Engineer: The target is Imm-5-like domain-containing protein, and the binder is a nanobody.
Target sequence: MRDIRFVAEHRGGLLKKEDHCLLMNWACDCAEHVFPLYGDIKDLRVKKAISAGRDWAEGIAPVGDAIKAAREVHSAAGESTDSLFAVIARSAGHAAATAHMADHCVGAAGYALKAVRIAGKAVDEERKWQDDKLSLKVRELVLSAREMKRI
Starting nanobody: QVQLQESGGGLVQAGGSLRLSCAASGNTSGIIMMGWYRQAPGKEREFVAGIDFKGKTYYADSVKGRFTISRDNAKNTVYLQMNSLKPEDTAVYYCAVLALSENAEFEYTEYWGQGTQVTVSS

The predicted pose of the binder on its target:
């Protein structure tokens, strides 16, 4: 069983569509927030992953677009020898993958914290920022999942 | 590795009660959620009830008010108390466990029991 709280209702889980979209936007916020640590991100697959995820949450694009963007940005991470870029790309990939399975949103946040650590910045301050960005509707769900995953 | 063993199934008349048990053994230190699923003949497996590592419980709408999940942490055992049973509760009941992956960041491992039959006669 995946965490049933992150499984969509139409797939037999407990997650309402509105909350799923909130988790997607939060995951995208977490990933984007650390982009400046790298500077100018030239690989367009990183920004495409975020736009695909947000478009899905708006009902503009199908889940398939977000899945494709996630695979492409994970390929970008695997091609890179720059550890900070790779981790930022992984965060963006997990954000887009949230459309398919919502527990990826916690992975997006985790890789964003890893990027902060690699950059020598304050990880606890970033975690607080991430938690403060959570909608009240999904805050308890995400905080409990973060505790379980030790993120 | 986690091994799951369900027990407590059987035949019961409508309106009756049963208590299912699921004992987890092996490397249980990483268990973060336990629950029950059921599968009736010709239907897909469906969620019934779950309990997380903080003891919060979750139920499918079809069983709310009739079923109660609980956990004995000392025994690594989860229980499903099923009251006011109906013929439509007839199914194979599966215990399921979600555990932290020991060596993979941000991943879980899923474990499933072999199932126990519950039959509710009218």
């Amino acid at each position: 069983m995946r965490d049933i709280r992150f499984v969509a209702e139409h797939r037999g889980g407990l997650l309402k569509k509105e909350d799923h979209c909130l988790l997607m936007n939060w995951a995208c916020d977490c990933a984007e927030h650390v982009f400046p640590l790298y500077g100018d991100i030239k690989d367009l697959r990183v920004k495409k992953a975020i736009s695909a995820g947000r478009d899905w949450a708006e009902g503009i694009a199908p889940v398939g677009d977000a899945i494709k963007a996630a695979r492409e940005v994970h390929s970008a991470a695997g091609e890179s020898t720059d550890s900070l870029f790779a981790v930022i790309a992984r965060s963006a990939g997990h954000a887009a993958a949230t459309a398919h399975m919502a527990d990826h949103c916690v992975g997006a946040a985790g890789y964003a914290l890893k990027a902060v650590r690699i950059a020598g910045k304050a990880v606890d301050e970033e975690r607080k920022w991430q938690d403060d960005k959570l909608s009240l509707k999904v805050r308890e769900l995400v905080l409990s999942a973060r505790e379980m995953k030790r993120i | 590795q986690v091994q799951l063993q369900e027990s407590g199934g059987g035949l019961v008349q409508a309106g009756g009660s049963l208590r299912l048990s699921c004992a987890a053994s092996g490397n249980t230190s990483g268990i973060i959620m336990m629950g029950w699923y059921r599968q009736a003949p010709g239907k897909e497996r469906e969620f019934v009830a779950g309990i997380d590592f903080k003891g919060k419980t979750y139920y499918a709408d079809s069983v709310k008010g009739r079923f109660t999940i609980s956990r004995d942490n000392a025994k690594n055992t989860v229980y499903l108390q099923m009251n006011s049973l109906k013929p439509e509760d007839t199914a194979v009941y599966y215990c399921a466990v979600l555990a932290l992956s020991e060596n993979a960041e941000f991943e879980y491992t899923e474990y499933w029991g072999q199932g126990t039959q519950v039959t509710v006669s009218s």
Every structure and every outcome we discuss is computed, not measured, so any of the binding effects could turn out to be wrong. The first mutant carries two changes: F to P at position 53 in CDR2, and F to L at position 106 in CDR3. Is it an upgrade?

Analyst: No, a predicted downgrade, so the starting design remains the incumbent. Neither it nor the mutant settles into a trustworthy pose, so no contacts can explain the result. In general, proline stiffens a loop and leucine lacks phenylalanine's aromatic ring, but which change hurts is unknown.

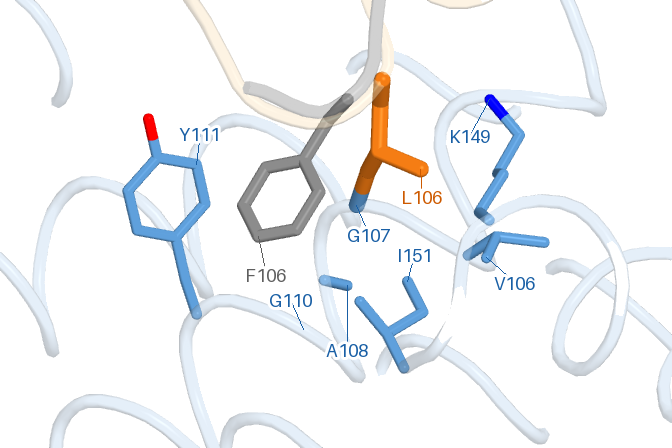
F to L at position 106, with the old side chain in gray, the new one in orange, and target residues V106, G107, A108, G110, Y111, K149 and I151 in blue. Throughout, dashed lines are the polar contacts of just the one model drawn; the discussion ignores those that don't recur across predictions.

Engineer: Back to the starting design, then. True or false: the mutant with Y to E at position 58 in CDR2 and E to I at position 110 in CDR3 binds less tightly than the incumbent?

Analyst: True, it is predicted to bind less tightly, and the incumbent stays. There is still no reliable pose on either side. One change adds a negative charge and the other removes one, but the model can't show what either meets on the target.

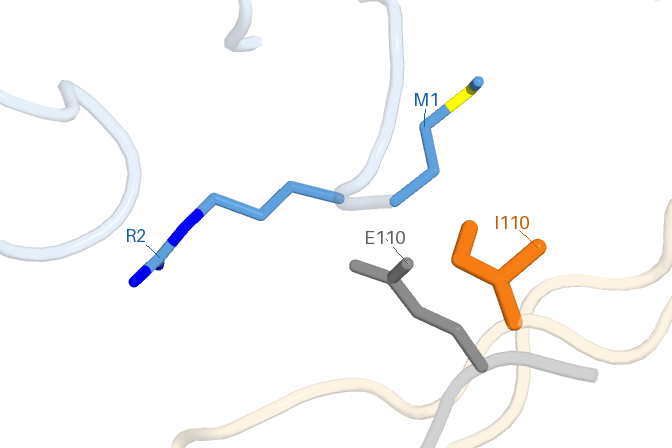
E to I at position 110, beside target residues M1 and R2.

Engineer: Next, two CDR3 changes to the same starting design: S to D at position 101 and Y to T at position 108. Would you expect them to destabilise the complex?

Analyst: No, the complex is likely stabilised, and by a large margin. This mutant becomes the incumbent. It also has a pose worth reading, although the new side chains do little in it: D101 holds no lasting contact and T108 only grazes the target's K149. The contacts don't explain the gain, and the two changes can't be separated.

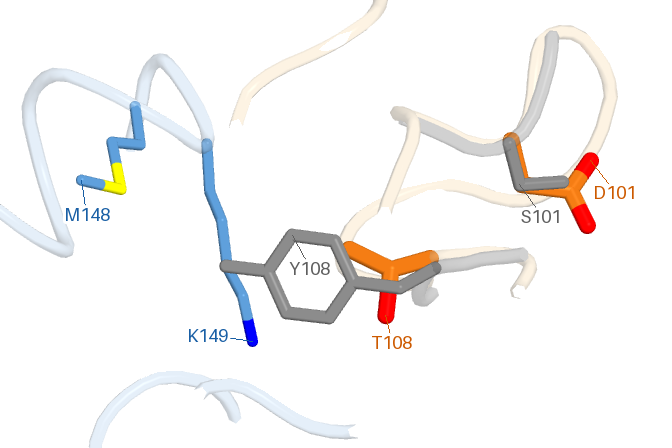
Y to T at position 108 and S to D at position 101, near target residues M148 and K149.

Engineer: Now that there are contacts to read, try I to V at position 32 and M to S at position 33, both in CDR1, plus T to E at position 108. Does this do anything to binding?

Analyst: Yes, it is predicted to weaken it greatly, so the incumbent holds. There, I32 lies against the target's M148, and M33 against M1 and D3. The mutant has no dependable pose. Shrinking two greasy side chains probably costs hydrophobic contact, though E108 changes too and the blame can't be divided.

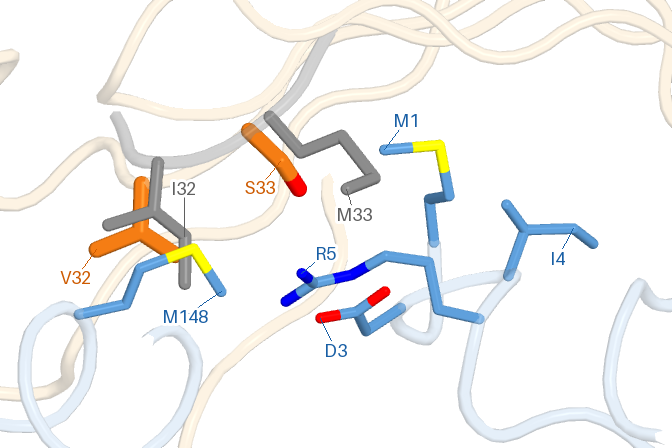
M to S at position 33 and I to V at position 32, with target residues M1, D3, I4, R5 and M148.

Engineer: What do F to L at position 53, V to I at position 97 and L to D at position 100 do to the strength of the complex?

Analyst: They weaken it a lot, by prediction, and the incumbent is kept. In it, F53 covers the target's E147 and M148, L100 rests on K149 and R150, and V97 brushes M1. The mutant's pose is too uncertain to compare. Aspartate may suit the two positive charges near position 100, but it gives up leucine's greasy surface, a plausible cost.

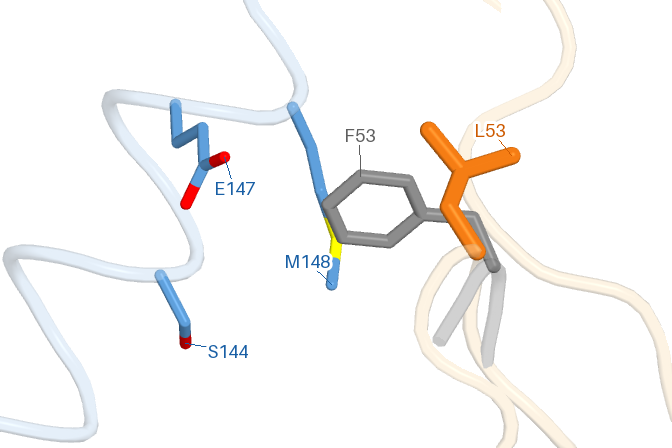
F to L at position 53, with target residues S144, E147 and M148.

Engineer: Keep the aromatic ring, then: F to Y at position 53, together with L to E at position 100. Is that an upgrade?

Analyst: No, a steep predicted downgrade; the incumbent stands. F53 and L100 start from the same contacts as before, and again no firm pose replaces them. Y53 keeps the ring but adds a polar hydroxyl, while E100 swaps a greasy side chain for a charged one. Either could be at fault.

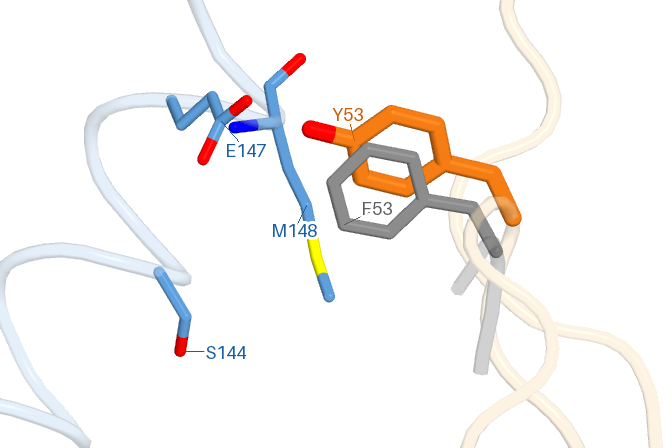
F to Y at position 53, facing target residues S144, E147 and M148.

Engineer: True or false: G to M at position 35 in CDR1, with L to D at position 100, binds less tightly than the incumbent?

Analyst: True, much less tightly, as modelled, so nothing is carried forward. G35 only skims the target's M1, and L100 leans on K149 and R150. With no clear pose for the mutant, the likeliest reading is that methionine is too bulky where glycine sat, or that D100 loses hydrophobic contact, or both.

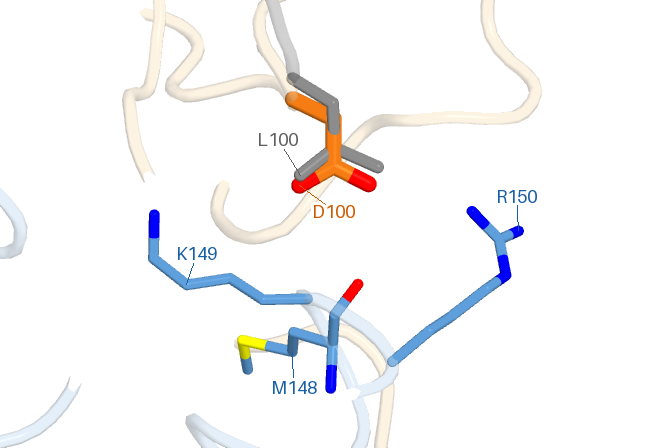
L to D at position 100, near target residues M148, K149 and R150.

Engineer: Now F to I at position 53 and K to L at position 54 in CDR2, with L to N at position 98 in CDR3. Would you expect this to destabilise the complex?

Analyst: No, the complex is likely stabilised, and this mutant is the new incumbent. I53 still covers the target's M148 but leaves E147. K54 had a salt bridge with E147; L54 trades it for packing across S144, E147 and M148. N98 stays against M1 and R2, loses D3, and hydrogen-bonds to M1's backbone. The broader greasy contact and the new hydrogen bond may both help, but the three changes came together.

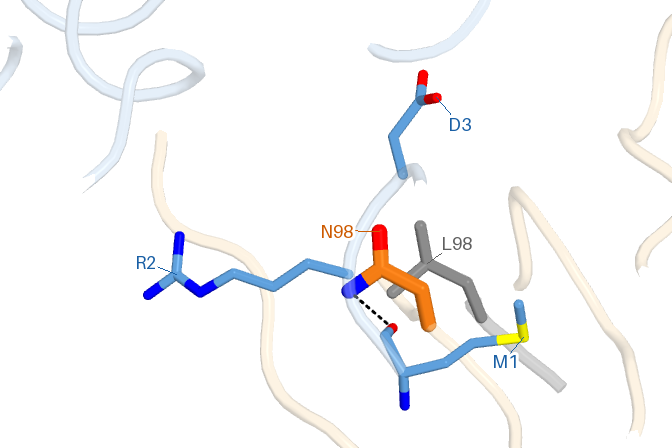
L to N at position 98, beside target residues M1, R2 and D3.

Engineer: On that new incumbent, does E to L at position 105 with T to D at position 108 do anything to binding?

Analyst: Yes, it is predicted to weaken it severely, so the incumbent stays. E105 packs against the target's K114 and forms a salt bridge with it; L105 holds nothing steadily. D108 gains a salt bridge with K149 but sits near D103, which is also negative. The lost charge pairing at K114 is a likely cost, one that the new pairing doesn't make up for.

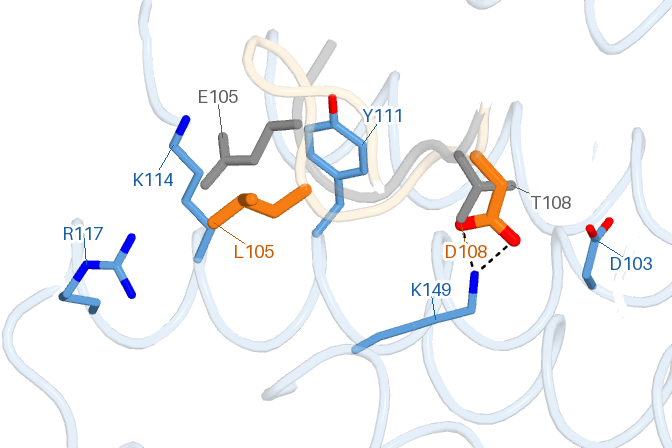
E to L at position 105 and T to D at position 108, with target residues D103, Y111, K114, R117 and K149.

Engineer: What do I to T at position 32, E to R at position 107 and E to Q at position 110 do to the strength of the complex?

Analyst: They weaken it, by prediction, and the incumbent remains. T32 keeps M148 but drops K149. R107 loses a hydrogen bond to the target's H94 and lies near R2, positive beside positive. Q110 still touches M1 but no longer hydrogen-bonds to R2's backbone. Losing complementary charge is a reasonable explanation, though no single change can be blamed.

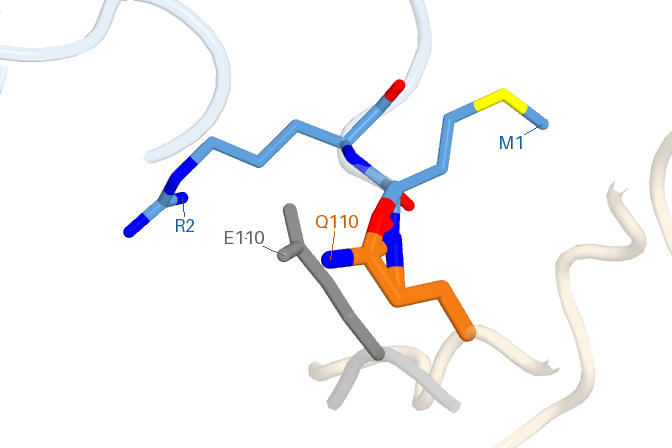
E to Q at position 110, next to target residues M1 and R2.

Engineer: Two CDR2 changes now: D to S at position 52 and Y to D at position 58. Is this an upgrade?

Analyst: No, a large predicted downgrade, so the incumbent is unchanged. D52 rests on the target's M148, and Y58 on I4 and R5. The mutant has no solid pose. D58 could attract R5, but it lacks the broad aromatic ring that covers I4, which may be the greater loss.

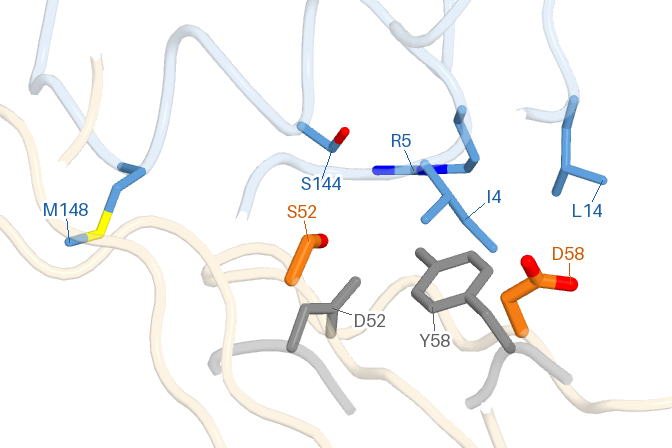
Y to D at position 58 and D to S at position 52, with target residues I4, R5, L14, S144 and M148.

Engineer: True or false: K to S at position 56 in CDR2, with E to D at position 107, binds less tightly than the incumbent?

Analyst: False; it is predicted to bind more tightly, and it takes over as incumbent. The contacts don't say why. Position 56 has no steady contact before or after, and D107 swaps a hydrogen bond to the target's H94 for faint touches on H94 and H104. The negative charge at 107 is at least retained.

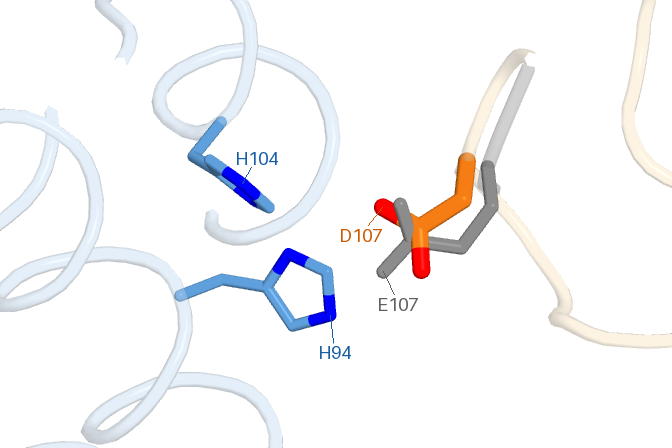
E to D at position 107, near target residues H94 and H104.

Engineer: Then G to S at position 30 and I to L at position 32, both in CDR1. Would this destabilise the complex?

Analyst: No, the complex is likely stabilised, so this becomes the incumbent. L32 packs on the target's M148 and K149 just as I32 did, and S30 touches nothing steadily. Elsewhere, E110's hydrogen bond moves from R2's backbone to M1's, and L100 loses its packing on K149. None of that clearly accounts for the gain.

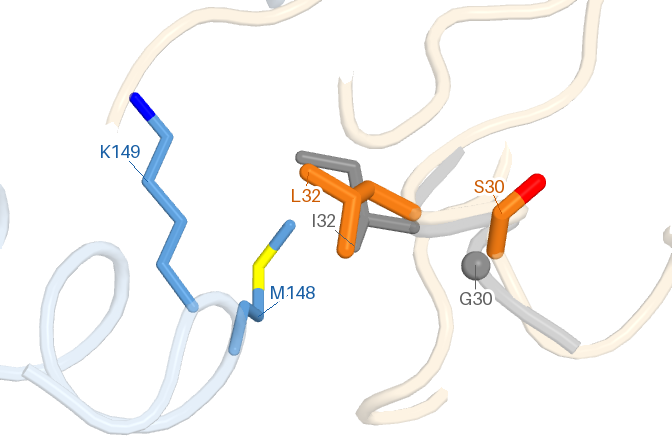
I to L at position 32 and G to S at position 30, with target residues M148 and K149.

Engineer: Does I to T at position 53, L to D at position 100 and F to K at position 106 do anything to binding?

Analyst: Yes, it is predicted to weaken it heavily; the incumbent stays. T53 only grazes M148. D100 gains a salt bridge with K149. F106 had packed on the target's G110, Y111 and I151, whereas K106 lightly touches H94 and H104. Lost hydrophobic cover probably outweighs the added salt bridge.

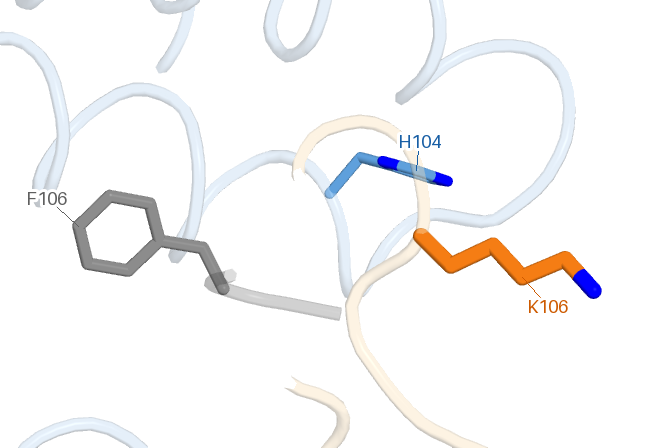
F to K at position 106, with the old binder laid onto the new pose, near target residue H104.

Engineer: A milder version: M to I at position 34 in CDR1 and F to L at position 106. What does it do to the strength of the complex?

Analyst: It weakens it sharply, by prediction, and the incumbent holds. Yet I34 still skims M1, and L106 still packs on G110, Y111 and I151. The one listed loss is E110's salt bridge with the target's R2, which may contribute but hardly explains so large a drop.

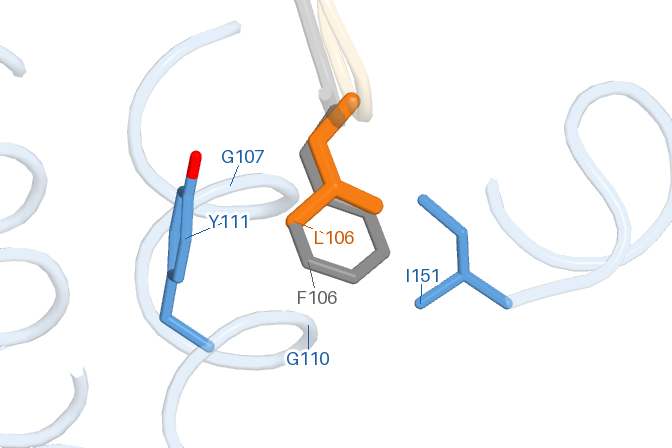
F to L at position 106, with target residues G107, G110, Y111 and I151.

Engineer: Take G to V at position 35, D to P at position 52 and E to L at position 110. Is it an upgrade?

Analyst: No, a marked predicted downgrade; the incumbent stays. E110 packs on M1, hydrogen-bonds to its backbone and pairs with R2's charge, none of which leucine's side chain can do except pack. D52 also gives up its place on M148, and V35 adds bulk near M1. The mutant has no credible pose, so the shares are unknown.

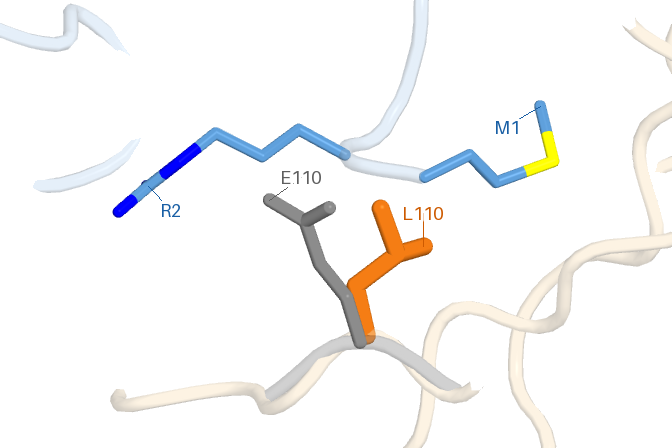
E to L at position 110, with the mutant laid onto the earlier design's pose, beside target residues M1 and R2.

Engineer: True or false: A to W at position 96 and N to W at position 98, both in CDR3, bind less tightly than the incumbent?

Analyst: True, far less tightly, according to the prediction, so the incumbent is kept. A96 nestles against M1, while N98 packs on M1 and R2 and hydrogen-bonds to M1's backbone. Two large tryptophans probably crowd that space, and the mutant finds no convincing pose.

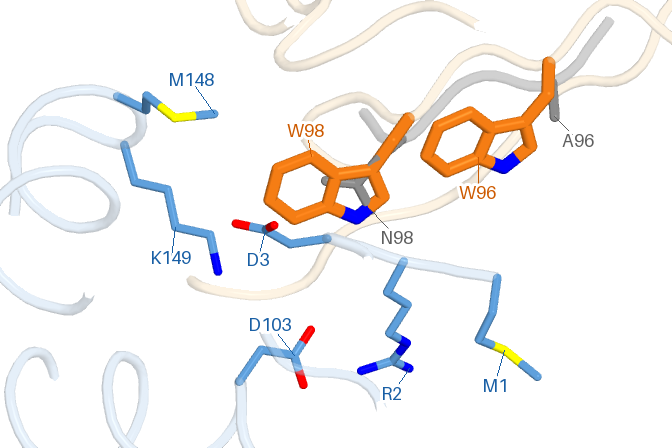
N to W at position 98 and A to W at position 96, with target residues M1, R2, D3, D103, M148 and K149.

Engineer: And G to L at position 35, L to N at position 54 and Y to D at position 58: would they destabilise the complex?

Analyst: Yes, the complex is likely destabilised, and badly, so the incumbent is retained. L54 covers S144, E147 and M148, and Y58 covers I4, R5 and L14. Both replacements are more polar and offer less greasy surface, a likely cost, while L35 adds bulk near M1. No clear pose survives to separate them.

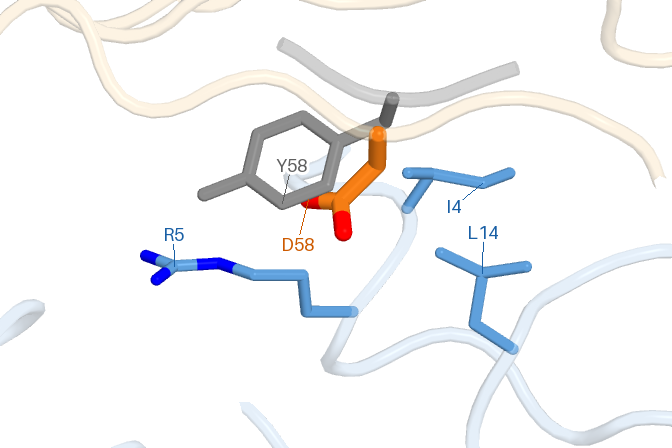
Y to D at position 58, facing target residues I4, R5 and L14.

Engineer: So which design comes out on top overall?

Analyst: The mutant with S30 and L32, which also carries every earlier accepted change. It is predicted to bind far better than the starting design.
Best design: QVQLQESGGGLVQAGGSLRLSCAASGNTSSILMMGWYRQAPGKEREFVAGIDILGSTYYADSVKGRFTISRDNAKNTVYLQMNSLKPEDTAVYYCAVNALDENAEFDTTEYWGQGTQVTVSS

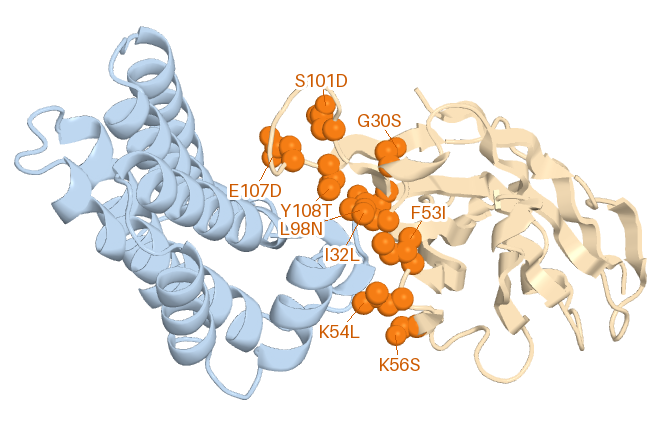
The whole complex, with the target in pale blue, the binder in pale orange, and the side chains that differ from the start as orange spheres.

Engineer: What does this target want from a binder?

Analyst: The predictions favor a greasy surface with a few well-placed polar groups. L32, I53 and L54 cover the target's helix end around M148, and polar replacements at each fare worse, always alongside other changes. Y58 should stay aromatic, over I4, R5 and L14; acidic replacements lose every time. F106 should stay too, since even leucine, with the same contacts, comes with a large drop.

Around the target's first residues, the predictions favor small A96, N98 for its hydrogen bond to M1's backbone, and E110 for M1 and R2. Keep E105 opposite K114. Avoid bulk at G35, tryptophan at 96 and 98, and acids at 100, even where one gains a salt bridge with K149. At 108, threonine is favored over the acids tried. Most of these changes were tested in company, so treat each as a strong hint, not an isolated effect.